# A nanobody against a Desulfuromonas helix-turn-helix protein

The target is an HTH cro/C1-type domain-containing protein from Desulfuromonas, or possibly one domain of it. Its binding site is mostly helical, mixing nonpolar side chains with polar groups.

Target sequence: MSTITGEDRMSHGNNQKTPLQKLLSLRDLSVSQIANATGLGYHAIQKTIKQQRCRPETRQAIAQFLGLPYDHLWGDCANEHLNRLIRQEIEKHTACHQQSLRAAYLPEDN

Starting nanobody: QVQLQESGGGLVQAGGSLRLSCAASGITLNMYITAWYRQTPGKQRERIAIIFSTGDAQYVDSVKGRFTISRDDAKNTMYLQMNSLIPEDTAVYYCNLNGYVRGRYNEFWGRGTQVTVSS

A model of the two together, with the target as the first chain:
Amino acid sequence: MSTITGEDRMSHGNNQKTPLQKLLSLRDLSVSQIANATGLGYHAIQKTIKQQRCRPETRQAIAQFLGLPYDHLWGDCANEHLNRLIRQEIEKHTACHQQSLRAAYLPEDN
Amino acid sequence: QVQLQESGGGLVQAGGSLRLSCAASGITLNMYITAWYRQTPGKQRERIAIIFSTGDAQYVDSVKGRFTISRDDAKNTMYLQMNSLIPEDTAVYYCNLNGYVRGRYNEFWGRGTQVTVSS
Repeated sequence: MSTITGEDRMSHGNNQKTPLQKLLSLRDLSVSQIANATGLGYHAIQKTIKQQRCRPETRQAIAQFLGLPYDHLWGDCANEHLNRLIRQEIEKHTACHQQSLRAAYLPEDN
Repeated sequence: QVQLQESGGGLVQAGGSLRLSCAASGITLNMYITAWYRQTPGKQRERIAIIFSTGDAQYVDSVKGRFTISRDDAKNTMYLQMNSLIPEDTAVYYCNLNGYVRGRYNEFWGRGTQVTVSS
């Protein structure tokens, strides 16, 4: 997966997933699951994942749920750390002995 | 094998106190979000207290100020100190661990311990 440079100023990024949202999807983790696990409200978790809310307590709870350092989710290099984890999730599927499964994950619109 | 063993429950008079313990084996508590739940017959299980690895704790309003969750990492044990007990606190109390650890989501439950508060 790649981001189009030059045009990547997504002022309307409401339609695109953030790297954290992509990681959660690849791990089959939902906002409801995180809310239940952390004891925080669904909307508080959702807004924090979308970076529409920056309360440190909610950020810390999400980091602990994911077993990741706080700064890897919310720090200056968070996108780099998250994109590395995203690639690791994709590679887990391609490390299986099944060639057809690997082909199914290749992007069609590159 | 992962095991969670609750203890410290029993019958207590209203106004009394109990301390519940949850001893863990086969797992390290501080790698997980840890919590106490309770359940009365015919109702859904309710989380009443939660403690994070930072030591921060959160409580539902009905127990705030009366119950204290804590953790002793050296003993790998979580506690619930329950003071000023009322008959509405009568329930089975469960310890719970959850989190995304080692590439998967894990959740573990104890078997529960009965707390009965008489008036």

All structures and binding changes here come from calculation, and none has been checked by experiment. Numbering is sequential along each chain, not by an antibody scheme. Each step makes substitutions in the current lead, the best nanobody so far, and the contact partners named are always target residues.

## CDR2 and CDR3

Q: Binder Gln58 grazes target Thr38 and Leu40. What does Q58N do?

A: It is predicted to be helpful and joins the current lead. Asn58 has no steady contact, but binder Phe52 now packs against Thr38. The shorter side chain may let CDR2 settle closer.

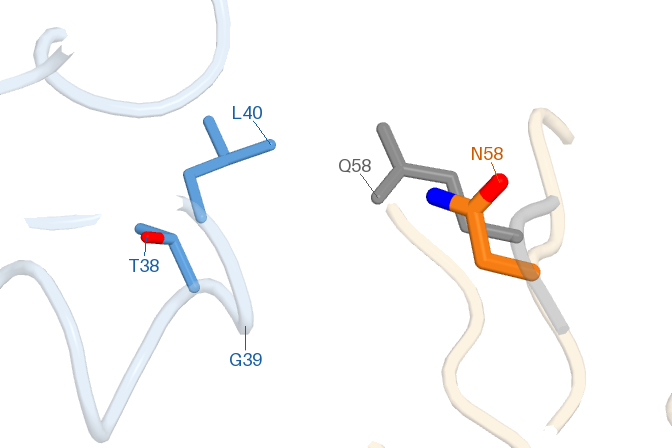
Q58N near Thr38, Gly39 and Leu40, with the old side chain gray, the new one orange and target residues blue. Dashes in these pictures mark polar contacts in a single prediction; the text counts only contacts that most of the models share.

Q: Binder Arg102 in CDR3 has no lasting target contact. How does the charge reversal R102E fare?

A: Predicted affinity is about the same, so the lead stands. Glu102 also finds no partner, which probably explains the indifference.

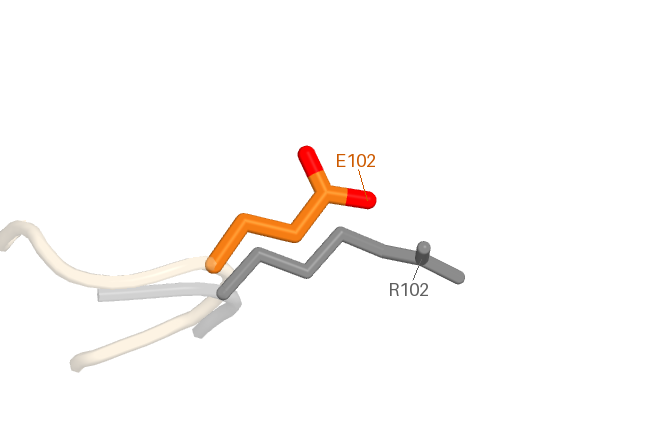
R102E, with no target residue close enough to draw.

Q: In CDR3, Gly99 brushes target Phe65 and Tyr105 packs against it. Binder Tyr100 lies against Arg27, Leu29 and Leu66, and shares a backbone hydrogen bond with Phe65. What comes of G99S/Y100S/Y105W?

A: A large predicted loss rules it out. The variant cannot be placed reliably, so its contacts are unknown. Losing the Tyr100 ring is a plausible cause, though any of the three could contribute.

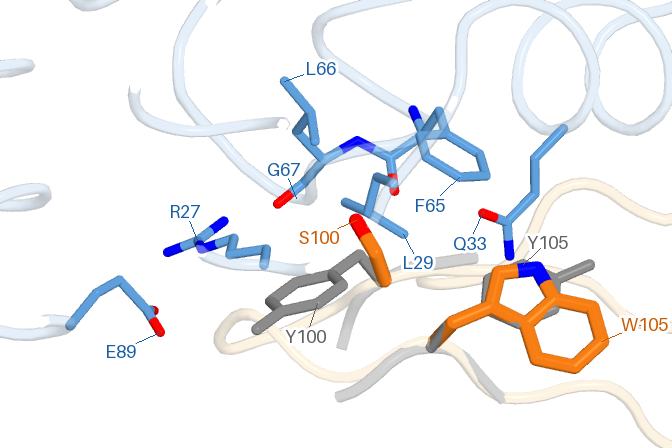
Y100S and Y105W overlaid on the lead's pose, near target Arg27, Leu29, Phe65 and Leu66.

## Around target Gln64 and Phe65

Q: Neither Met31 nor Thr34 in CDR1 holds a target contact. Does M31Q/T34L matter?

A: The pair is favored by the calculation, and both carry forward. Gln31 just reaches Gln64, while Leu34 gains no partner. So little contact does not explain the gain.

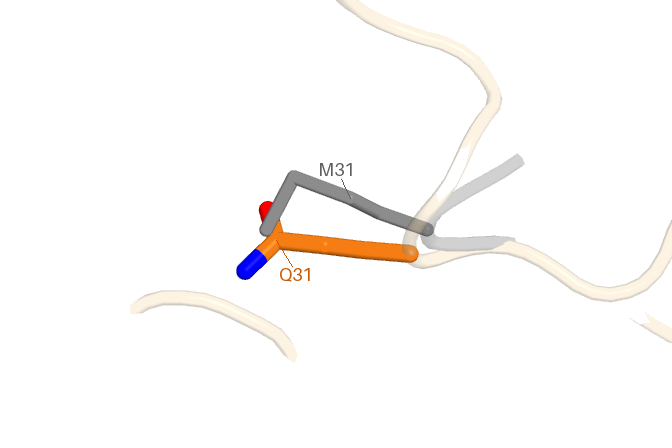
M31Q, with no target residue in drawing range.

Q: Binder Gly99 skims Phe65, while Tyr100 rests on Arg27, Leu29 and Leu66. What about G99D/Y100N?

A: Predicted affinity is much lower, and the pair is dropped. Asn100 keeps the backbone bond and touches Leu29 and Phe65, but loses Arg27 and Leu66. Asp99 still only skims Phe65. Reduced packing, a charge beside an aromatic ring, or the loss of glycine's flexibility could be responsible.

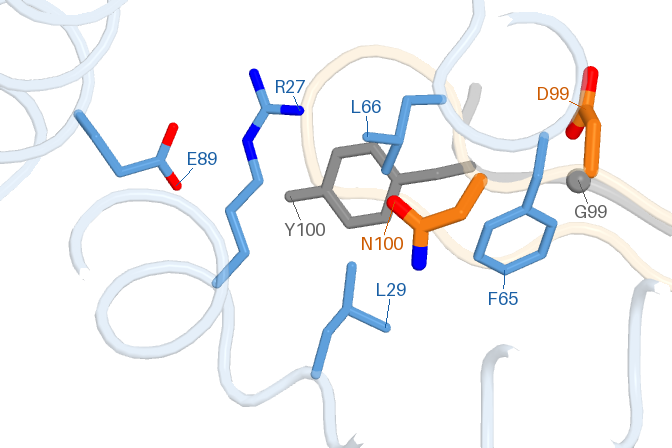
Y100N and G99D near target Arg27, Leu29, Phe65 and Leu66.

Q: Binder Thr54 sits against Gln60, Tyr100 covers the Leu29 patch, and Gly103 lightly meets Lys92. How does T54H/Y100S/G103D do?

A: It is strongly disfavored by the calculation and set aside. No dependable pose emerges. This step shares Y100S with an earlier large loss, casting suspicion on that substitution without isolating it.

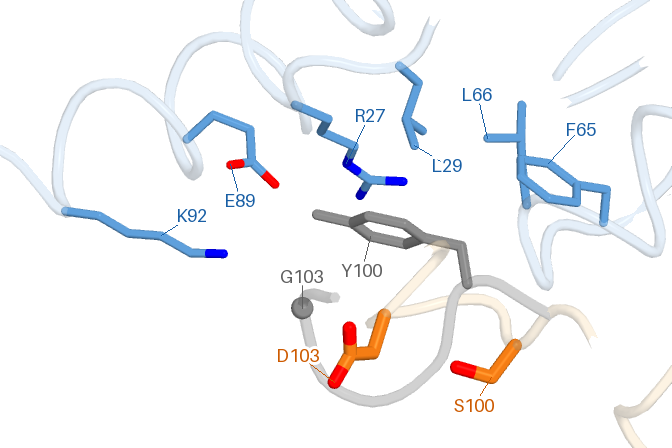
Y100S and G103D overlaid on the lead's pose, near target Arg27, Leu29, Phe65 and Lys92.

Q: Binder Ile50 leans on Thr38, and Tyr105 on Phe65. What follows from I50V/Y105L?

A: The pair is predicted to be harmless but no better, and is not kept. Val50 still meets Thr38, and Leu105 reaches Leu29, Gln33 and Phe65. Target Ala37 gains packing from binder Ile33 but loses its hydrogen bond from binder Asn98, so the changes may cancel.

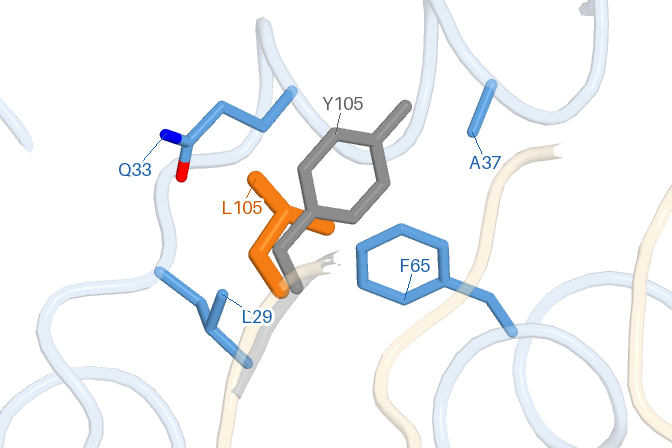
Y105L among target Leu29, Gln33, Ala37 and Phe65.

## The rim and center of the interface

Q: Binder Asn30 grazes Gln64, while Asp56 and Asn106 have no regular partners. What is the effect of N30R/D56T/N106Q?

A: It brings a predicted gain, and all three enter the current lead. Arg30 only grazes Gln64, and the other two still lack steady contacts. The net charge becomes more positive, but the contacts offer no explanation.

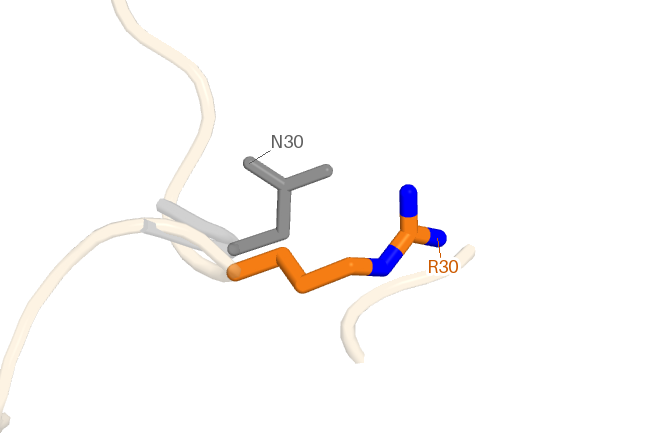
N30R, with no target residue near enough to show.

Q: The backbone of binder Tyr32 hydrogen-bonds to Gln64, and Gly99 brushes Phe65. What happens with Y32F/G99N?

A: Predicted affinity falls sharply, leaving the lead unchanged. Phe32 and Asn99 retain those same contacts, so the cause is not evident. One possibility is that CDR3 needs a backbone shape that glycine adopts more easily than other residues.

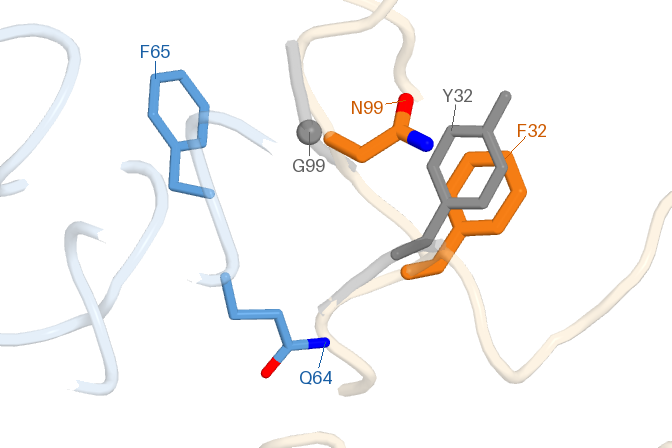
Y32F and G99N beside target Gln64 and Phe65.

Q: Binder Tyr32 and Ser53 both hydrogen-bond to Gln64, and Tyr100 now packs against Phe65 as well as Arg27, Leu29 and Leu66. Where does Y32S/S53L/Y100F land?

A: It is predicted to be very harmful and is discarded. The pose is too uncertain to read. Leucine cannot make serine's side-chain hydrogen bond, which may matter, but both tyrosines change too.

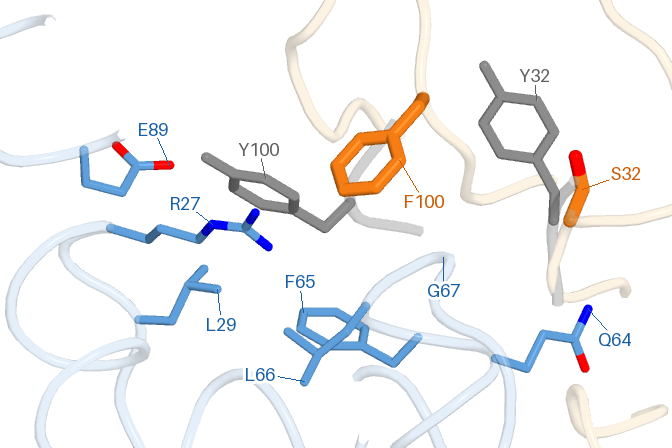
Y100F and Y32S overlaid on the lead's pose, near target Arg27, Leu29, Gln64 and Phe65.

Q: Y32F/Y100F/Y105F removes the hydroxyls from binder tyrosines touching Gln64, the Arg27 and Leu29 patch, and Phe65, respectively. What results?

A: Predicted affinity is lower, so the tyrosines stay. Their contacts survive except that Phe100 no longer reaches Arg27. This hints at a role for the Tyr100 hydroxyl, although the other two could contribute.

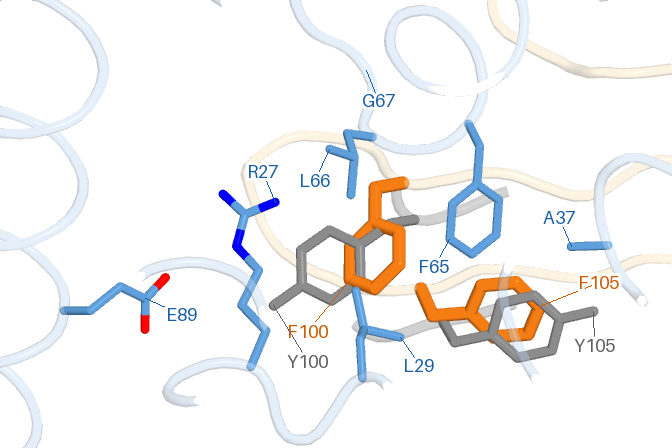
Y100F and Y105F near target Arg27, Leu29, Ala37 and Phe65.

## CDR3 and the neighboring contacts

Q: Binder Tyr100 spans Arg27, Leu29, Phe65 and Leu66. What does Y100D do alone?

A: It gives a large predicted loss and is rejected. No reliable pose is found, but here the effect belongs to one position. Even with target Arg27 nearby, a short, charged side chain is probably a poor replacement for a ring covering nonpolar surface.

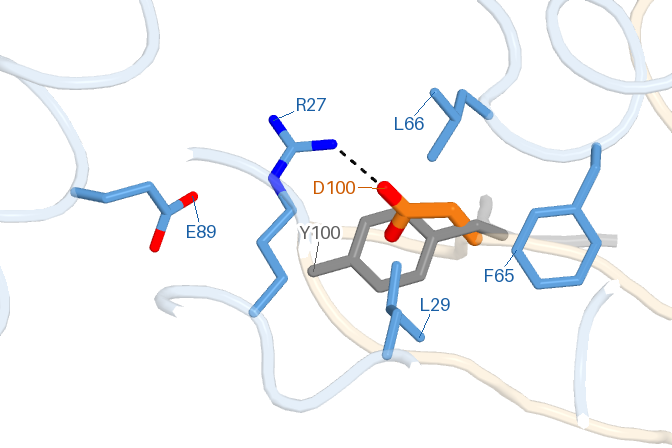
Y100D near target Arg27, Leu29, Phe65 and Leu66.

Q: Binder Asn98 packs against Ala37 and hydrogen-bonds to its backbone. How does N98D compare?

A: The calculation strongly disfavors it, and Asn98 remains. The variant has no trustworthy placement. Aspartate is similar in size but lacks the amide hydrogen-bond donor, so it would likely face a backbone carbonyl with an unpaired negative charge.

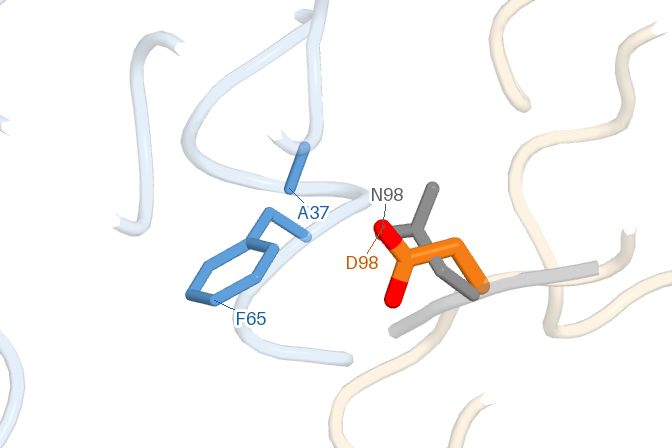
N98D overlaid on the lead's pose, beside target Ala37 and Phe65.

Q: Binder Asn58 has no steady partner, whereas Tyr100 covers the patch bordered by Arg27. What about N58S/Y100R?

A: Predicted affinity is far lower, and neither is kept. Ser58 stays out of contact, while Arg100 sits near the positive Arg27 and Lys92, suggesting repulsion. Binder Gln31 gains a backbone hydrogen bond to Gln64, and Tyr105 packs and hydrogen-bonds with Arg27, but Asn98 loses its bond to Ala37.

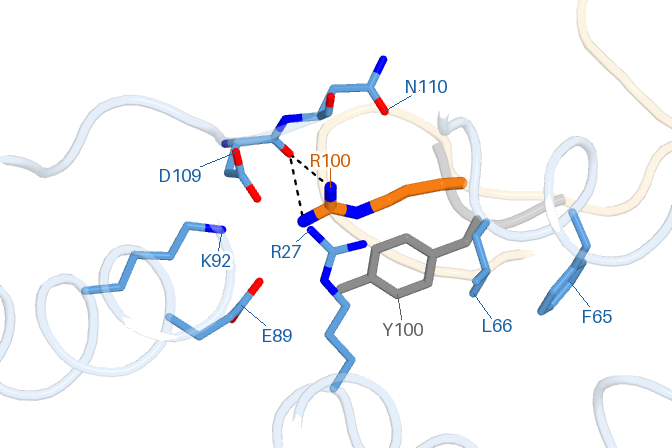
Y100R near target Arg27, Phe65, Glu89 and Lys92.

Q: Binder Ser53 bonds to Gln64 through both backbone and side chain, and Gly99 skims Phe65. How does S53Y/G99V turn out?

A: A large predicted loss leaves the lead as it is. Tyr53 packs against Gln60 and Gln64 without either hydrogen bond. Binder Tyr32 also loses its Gln64 bond, Phe52 leaves Thr38, and Ile33 trades Phe65 for Ala61. Added bulk at either position may shift the whole binding face.

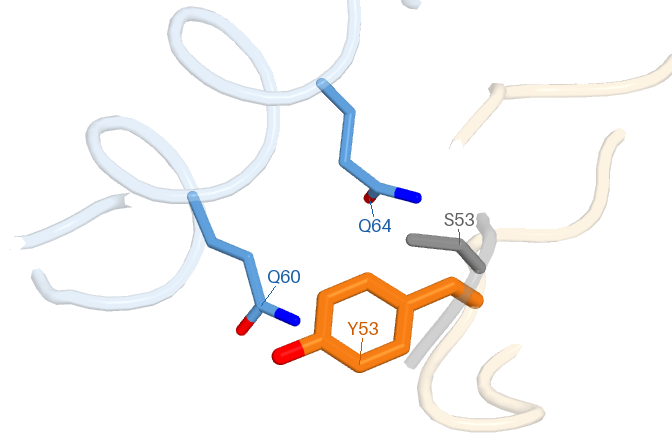
S53Y beside target Gln60 and Gln64.

Q: Binder Arg102 still has no consistent target contact. Does R102S change anything?

A: It is predicted to be harmless, with no gain to carry forward. Ser102 is likewise unengaged, as glutamate is at this position, suggesting that the side chain matters little.

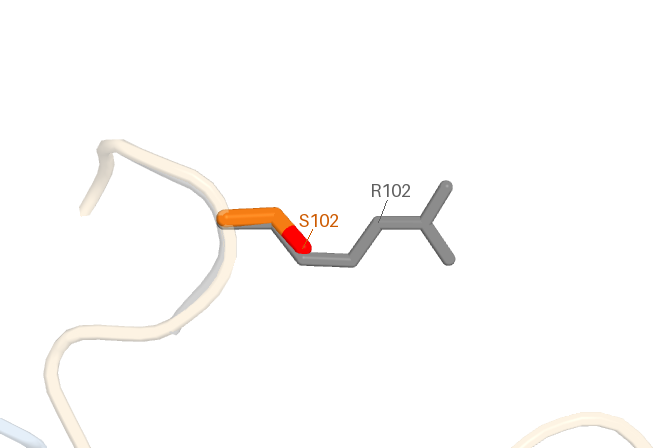
R102S, with no target residue close enough to appear.

Q: Binder Gly99 makes only glancing contact with Phe65. What does G99F bring?

A: It is predicted to be very harmful, so glycine stays. The complex cannot be modelled with confidence. The ring may not fit, or the loop may need glycine's backbone freedom.

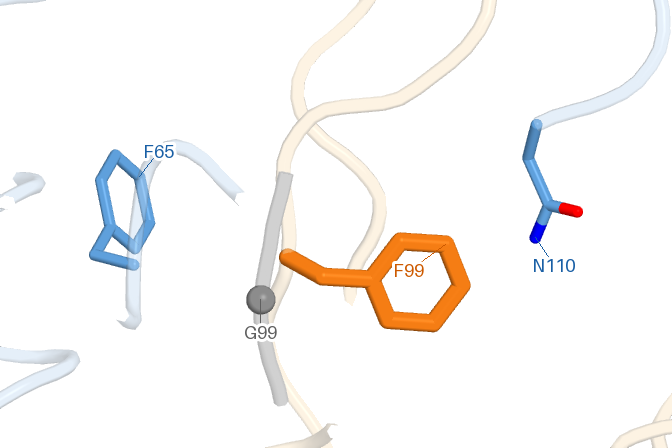
G99F near target Phe65 and Asn110.

## What this target wants

The best design carries N30R/M31Q/T34L/D56T/Q58N/N106Q, and its predicted affinity is far higher than the starting nanobody's.

Final sequence: QVQLQESGGGLVQAGGSLRLSCAASGITLRQYILAWYRQTPGKQRERIAIIFSTGTANYVDSVKGRFTISRDDAKNTMYLQMNSLIPEDTAVYYCNLNGYVRGRYQEFWGRGTQVTVSS

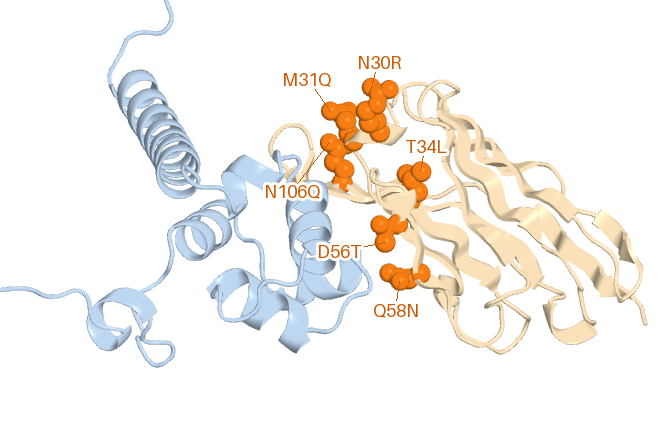
The final complex, with the target pale blue, the binder pale orange and side chains that differ from the start as orange spheres.

In this confidently modelled interface, the predictions favor tyrosine at binder position 100, covering target Arg27, Leu29, Phe65 and Leu66. They also favor a neutral hydrogen-bond donor, Asn98, facing the Ala37 backbone, and glycine at 99. Every variant replacing that glycine suffers a large predicted loss, though only G99F is tested alone.

Target Gln64 is held by the binder's Tyr32 backbone and small, polar Ser53. Binder Ile33, Ile50 and Phe52 supply nonpolar packing around Thr38, Tyr105 rests on Phe65, and framework Arg47 bonds to the Asn36 backbone. Positions 50 and 105 tolerate smaller hydrophobic residues together, while 33, 47 and 52 are untested.

The predicted gains all come from positions with little or no direct contact. The calculations thus favor varying those positions while avoiding charge at 98, a side chain at 99, and small or charged residues at 100.